Client: The target is valyl-tRNA synthetase from the Klebsiella/Raoultella group.

Target sequence: MTSNQLTRERLEKIKSWREIYGAGSNVMLPAEEAEELALMALAAMDSEPVAWLAIYHGEVYDEAIGITRSVVEAQADHFGWESALTEIIPLYRHAQPALVVPDEMSLEKVAEMTAARGAECSIRDGIIAARWWNACRAAMLATAQREVEP

Starting minibinder: SEKLFQKYLKIATKESVEFTAESIEENKDYYLGSDDLSDDEKEKKYKKNGKNFKGLMKDFYNLFVKQLREKIDAADQ

Predicted starting complex, target first:
């Protein structure tokens, strides 16, 4: 059975259609490929989450993952989780998987997260937290080099 | 991959707790204020600024864990 994932070769071929057939030409693309391209484009252009996660007492539970925020809120209510101890966060999907460690922390993201705490935190607090982020990434990369999963 | 996620989660949790405590100690002047402050004023600043920093570290930790789960789940696909 042929994979629904578009290969680089297939993407280059599709990219060439405007040049080969001319601007404004009608072309036919299998529906499954058109869907995959639309999902990739939406994920790349859209900051909308693909799922939501509830964290309770700083712990992650598989049962508290859902497609919408409302579903996750209902699941947390079903488990009796106190809202003050429950954090509901969005999850995003990337089109290309990177290494199995979080992305590098950017100065823009540091400023965003610090500002979300308002006047209670300074950018100095955020810079120190970013140093933790980078140190934790480095520790995980070192561990991954020693224990590669097939 | 769930085994790998749990291993990395333990690393991130331990690092967050130790790093937060070490950072507060290494940055006492920042969290306590200038040398001109009285001992009472320094203690109040330490409790306030340290608490705010710990809260921010929790926010960074939660985002780190979220991205970690995302990356590992994507790698399993």
């Amino acid at each position: 059975m042929t994979s629904n994932q578009l290969t680089r070769e297939r993407l280059e071929k599709i990219k060439s259609w405007r040049e080969i057939y001319g601007a404004g030409s009608n072309v036919m693309l299998p529906a499954e490929e058109a869907e995959e391209l639309a999902l990739m484009a939406l994920a790349a252009m859209d900051s909308e989450p693909v799922a939501w996660l509830a964290i309770y007492h700083g712990e992650v539970y598989d049962e508290a993952i859902g497609i919408t925020r409302s579903v996750v809120e209902a699941q947390a209510d079903h488990f009796g989780w106190e809202s003050a101890l429950t954090e509901i966060i969005p999850l995003y999907r990337h089109a290309q998987p990177a290494l199995v460690v979080p992305d590098e922390m950017s100065l823009e993201k540091v400023a965003e997260m610090t500002a979300a705490r308002g006047a209670e935190c300074s950018i100095r607090d955020g810079i120190i937290a970013a140093r933790w982020w980078n140190a934790c990434r480095a520790a995980m990369l070192a561990t991954a080099q020693r224990e590669v999963e097939p | 991959s769930e085994k790998l996620f749990q291993k990395y989660l333990k690393i991130a949790t331990k690092e967050s707790v130790e790093f937060t405590a070490e950072s507060i100690e290494e940055n006492k002047d920042y969290y306590l204020g200038s040398d001109d402050l009285s001992d009472d004023e320094k203690e109040k600043k330490y409790k306030k600024n340290g608490k705010n920093f710990k809260g921010l570290m929790k926010d960074f930790y939660n985002l780190f864990v979220k991205q970690l789960r995302e990356k590992i789940d994507a790698a399993d696909q």

Consultant: All structures and binding effects here are computed predictions, and none is an experimental measurement.

Client: The first mutant has D to T at position 59, in the binder's second helix, where the aspartate forms a salt bridge with target R117. Does this make it a weaker binder?

Consultant: No, predicted binding is about unchanged. T59 hydrogen bonds to R117, so a neutral polar partner seems to suffice. The starting design remains the parent sequence, the best so far and the basis for the next mutant.

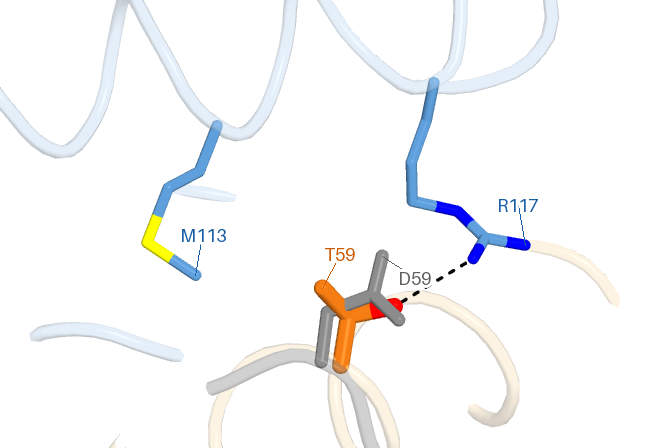
D to T at position 59 beside target M113 and R117, with the old side chain gray, the new one orange and target residues blue. Only one of the repeated predictions is pictured each time, with dashes for its possible hydrogen bonds; a bond that most other predictions lack is treated as absent in the text.

Client: In the binder's first helix, S16 rests against target W132. Is binding lower or higher after S to I at position 16?

Consultant: Higher, by prediction. I16 meets the same tryptophan, and a nonpolar side chain probably suits the broad indole ring better than a small hydroxyl group does. The substitution joins the parent sequence.

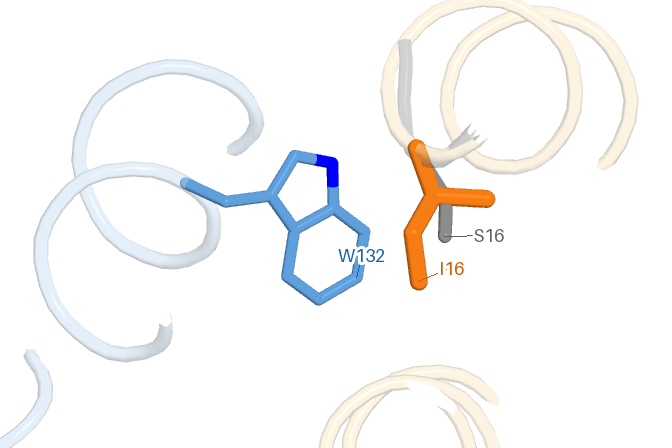
S to I at position 16, with target W132.

Client: Would I to F at position 16, replacing that isoleucine against target W132, hurt the binder's grip?

Consultant: No, binding is expected to hold steady. F16 also lies against W132, and its aromatic ring apparently offers no advantage. I16 stays.

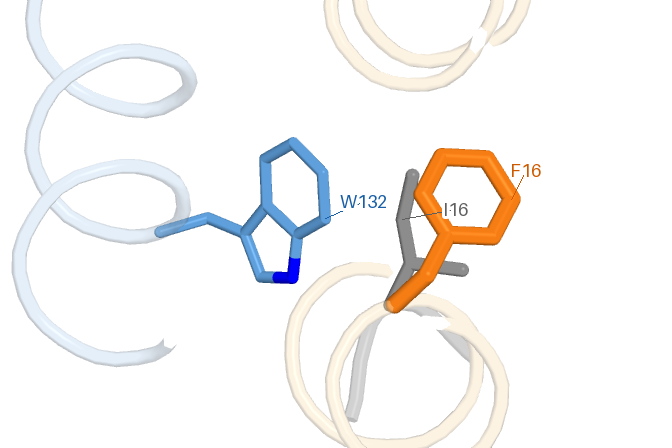
I to F at position 16, with target W132.

Client: Binder A12, in the first helix, only grazes target W132, C136 and M140. Does A to V at position 12 weaken binding?

Consultant: No, modelled binding is much the same. The larger valine settles against W132, but that contact seems to add little, and A12 is retained.

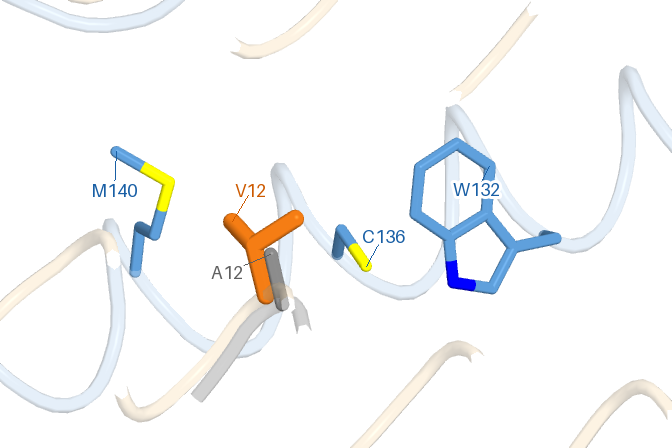
A to V at position 12, with target W132, C136 and M140.

Client: Binder F53, in the second helix, leans on target D125 and I128. Is binding lower or higher after F to E at position 53?

Consultant: It is predicted to be lower. E53 reaches both residues, but puts its negative charge beside that of D125, and repulsion is the likely cost. The hydrogen bond to D125 also passes from binder Y31 to Y30, while binder E26 gains a salt bridge with target R131. The parent sequence keeps F53.

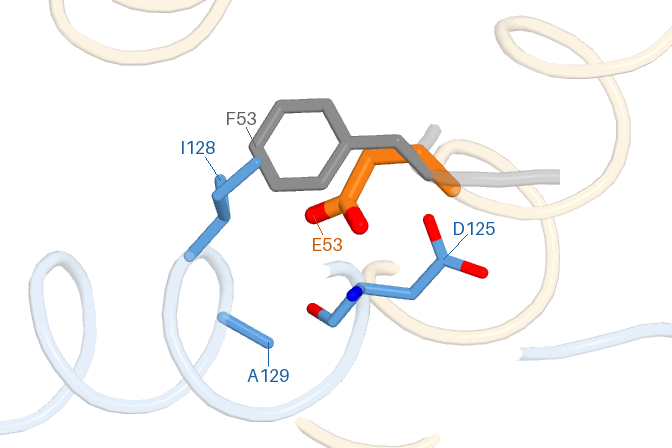
F to E at position 53, with target D125, I128 and A129 and the old binder overlaid on the new pose.

Client: The next mutant has Y to I at position 8, where the first helix contacts target M140. Would it hurt the grip?

Consultant: Yes, it is expected to weaken binding. I8 still touches M140, but binder K71 loses its contact with target V100. The shorter, branched side chain may fill this space less well than tyrosine, so Y8 stays.

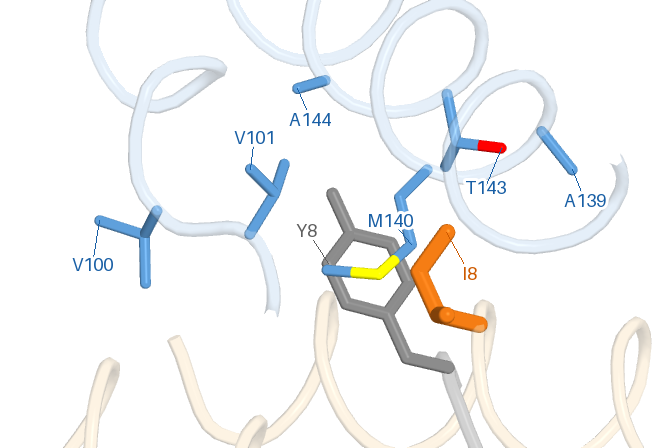
Y to I at position 8, with target residues including V100, M140 and T143.

Client: Near the end of the binder's second helix, A75 lightly brushes target A95 and V100. Does A to F at position 75 make a weaker binder?

Consultant: No, computed binding is essentially unchanged. F75 lies against target L99 and V100, and binder L4 also reaches V100. Extra contact at this edge seems to matter little, and the substitution is left out.

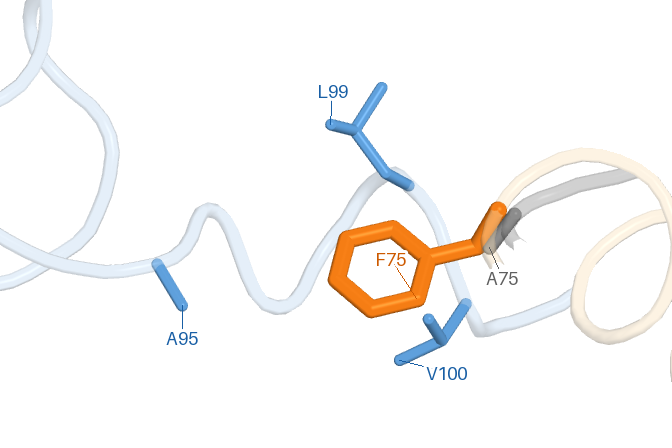
A to F at position 75, with target A95, L99 and V100.

Client: Binder E15, in the first helix, makes only glancing contact with target W132 and C136. Is binding lower or higher after E to S at position 15?

Consultant: Higher, in the prediction. S15 forms a hydrogen bond with W132. The short hydroxyl side chain probably fits beside the ring better than a long, charged glutamate. S15 is carried forward alongside I16.

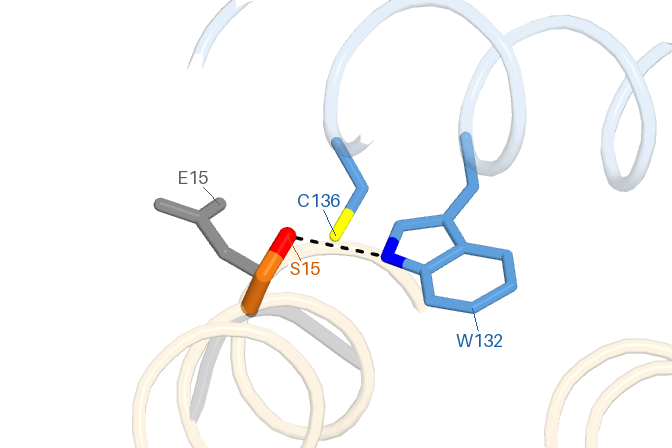
E to S at position 15, with target W132 and C136.

Client: In the binder's second helix, L56 sits against target R117, C121 and D125. Would L to M at position 56 loosen the grip?

Consultant: No, predicted binding holds steady. M56 contacts target T114, R117, D125 and G126. Binder D59 gains packing against R117, and binder F60 trades target W132 for A130. These shifts may cancel out, and L56 remains.

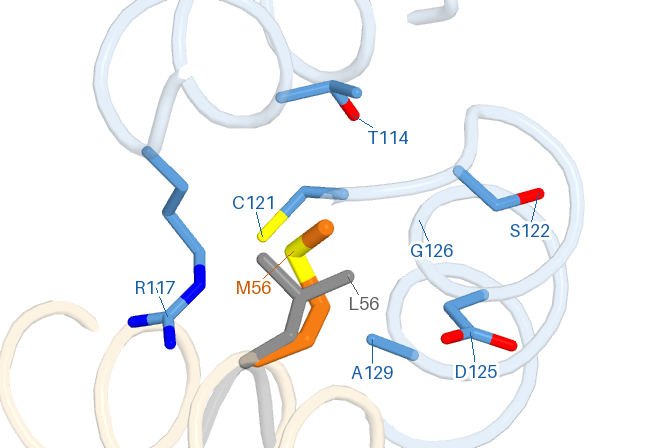
L to M at position 56, with target residues including T114, R117, C121 and D125 and the old binder overlaid on the new pose.

Client: Binder K58, on the same helix, has no lasting contact with the target. Does K to T at position 58 weaken binding?

Consultant: No, it is modelled as about the same. T58 makes no stable contact either, which probably explains the indifference. The parent sequence keeps K58.

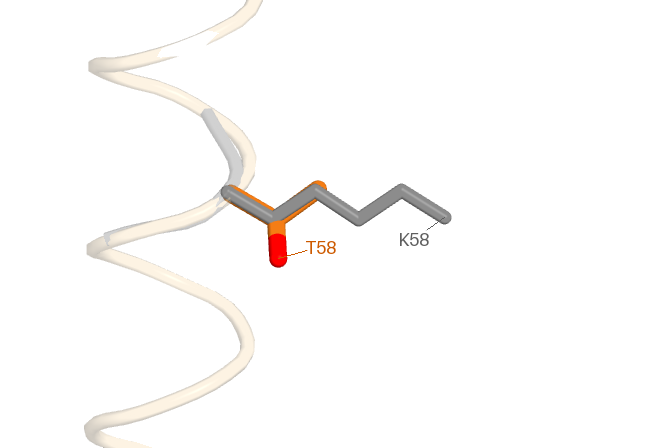
K to T at position 58, with no target residue near enough to draw.

Client: Back at the first helix's contact with target W132, is binding lower or higher after I to M at position 16?

Consultant: Neither; the prediction is essentially the same. M16 keeps that contact, and binder F60 picks up target A130. A flexible nonpolar chain seems to serve as well as a branched one, and I16 stays.

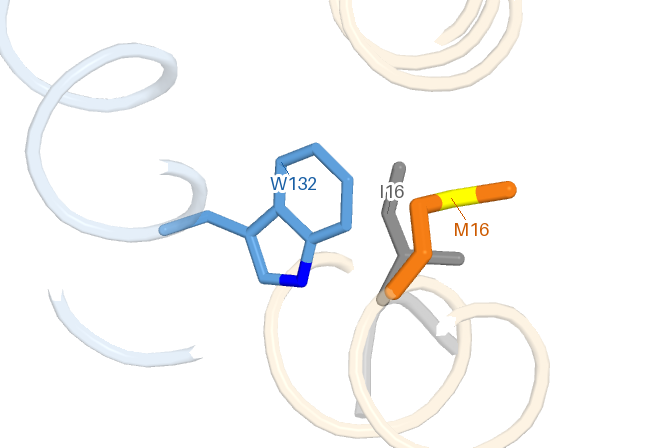
I to M at position 16, with target W132.

Client: Binder K71, in the second helix, runs along target L99, V100 and V101 and forms a salt bridge with target D103. Would K to Q at position 71 hurt the grip?

Consultant: Yes, predicted binding weakens. Q71 retains only the V100 contact. Glutamine is shorter and uncharged, so the lost salt bridge and reduced packing probably both contribute. K71 is kept.

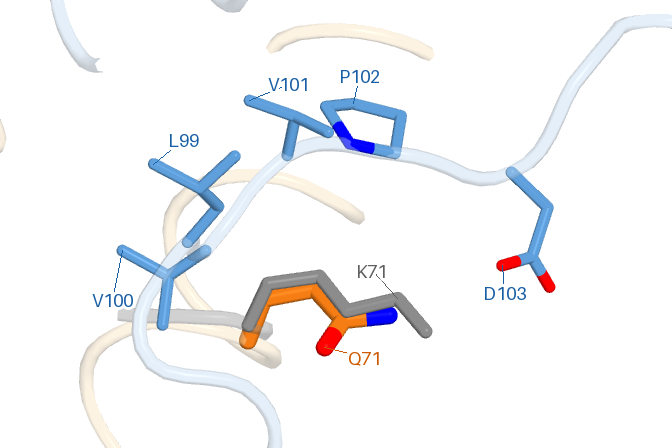
K to Q at position 71, with target L99 through D103.

Client: Does I to V at position 16, trimming the side chain that meets target W132, make a weaker binder?

Consultant: No, computed binding is about unchanged. V16 still reaches W132. With valine, methionine and phenylalanine all matching isoleucine, nonpolar character appears to matter more than size. The parent sequence retains I16.

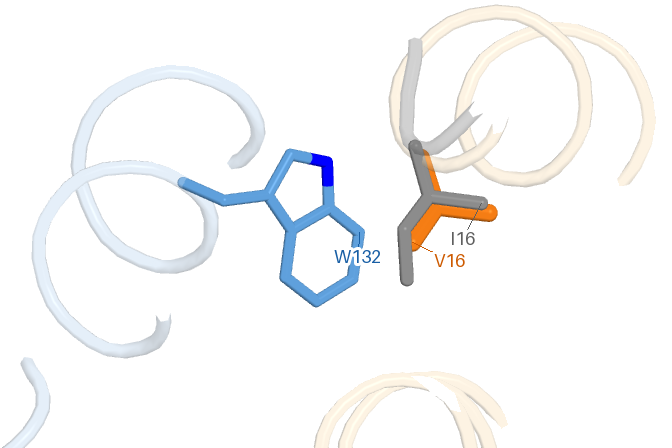
I to V at position 16, with target W132.

Client: Binder L32, in the first helix, makes no persistent target contact. Is binding lower or higher after L to M at position 32?

Consultant: Higher, as modelled. M32 has no persistent contact either, but binder Y30 gains a hydrogen bond to target S122. The effect may be indirect, as the methionine's own contacts do not explain it. M32 enters the parent sequence.

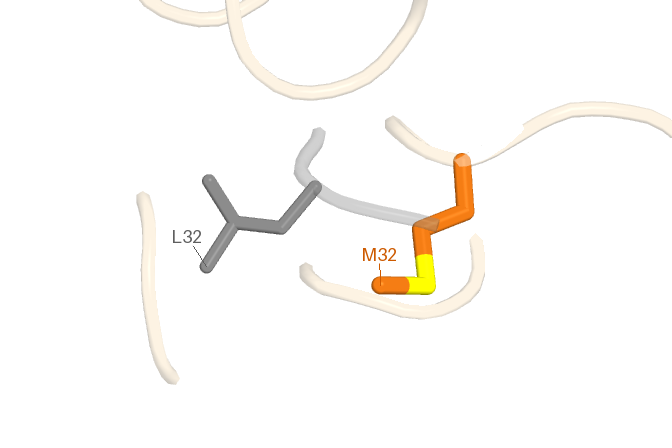
L to M at position 32, with the old binder overlaid on the new pose and no target residue near enough to draw.

Client: Binder F19, also in the first helix, nestles against target I128, R131 and W132. Would F to D at position 19 hurt the grip?

Consultant: No, binding is predicted to hold steady. D19 touches only W132, and the contacts do not explain why losing the ring is tolerated. F19 stays.

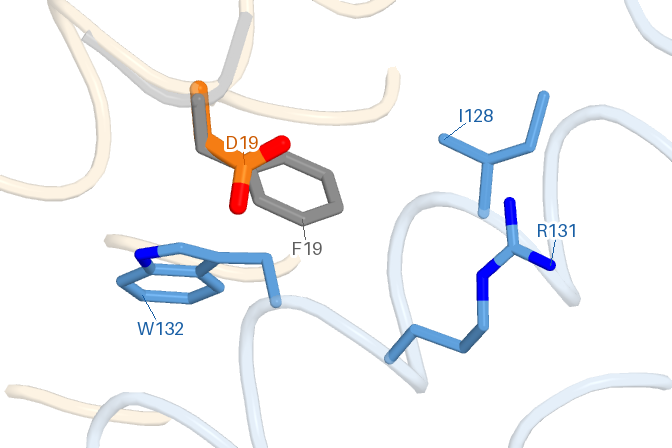
F to D at position 19, with target I128, R131 and W132.

Client: Binder F64, in the second helix, contacts target P102, W132, W133, C136, R137 and M140. Does F to V at position 64 weaken binding?

Consultant: No, modelled binding is about the same. V64 keeps P102, W132 and W133. Binder F60, Q67 and K71 lose contact with target V110, P102 and V100, respectively. Gains may offset this: binder K7 reaches target T143, while binder Y8 touches target V101 and hydrogen bonds to the V100 backbone. F64 is retained.

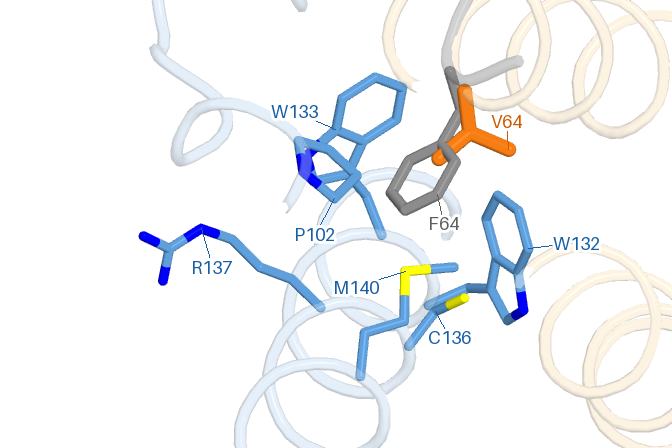
F to V at position 64, with target P102, W132, W133, C136, R137 and M140.

Client: Which design ranks best overall?

Consultant: The one combining S to I at position 16, E to S at position 15 and L to M at position 32. It is predicted to bind far better than the start, with a confidently modelled interface.

Final sequence: SEKLFQKYLKIATKSIVEFTAESIEENKDYYMGSDDLSDDEKEKKYKKNGKNFKGLMKDFYNLFVKQLREKIDAADQ

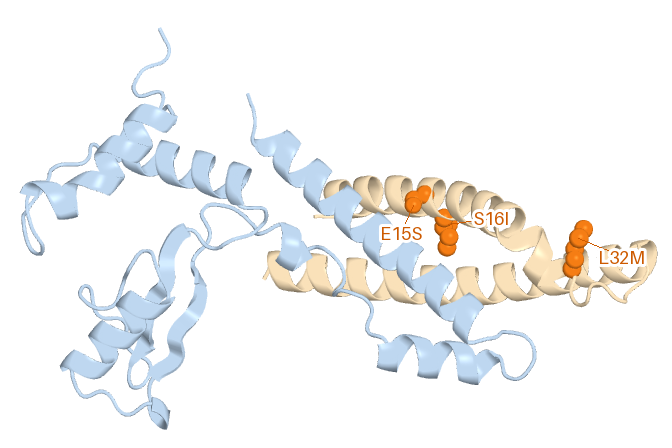
The final complex, with the target pale blue, the binder pale orange and side chains that differ from the start as orange spheres.

Client: What does this target want from a binder?

Consultant: The predictions favor meeting target W132 with a nonpolar side chain at binder position 16 and a small hydrogen-bonding one at 15. They also favor tyrosine at 8 against target M140, phenylalanine at 53 against target D125 and I128, lysine at 71 for target D103 and, for less clear reasons, methionine at 32.

Binder M57, F60, L63, F64 and L68 supply broad nonpolar packing, while binder K7 and D59 pair with target E147 and R117, and binder N27, Y30 and Y31 add hydrogen bonds. Contact alone does not make a residue essential, since positions 19, 56, 59 and 64 each tolerate the substitution tried, and added bulk at 12 or 75 brings no clear gain. The predictions argue against a negative charge at 53, isoleucine at 8, glutamine at 71, or a return to serine at 16 or glutamate at 15.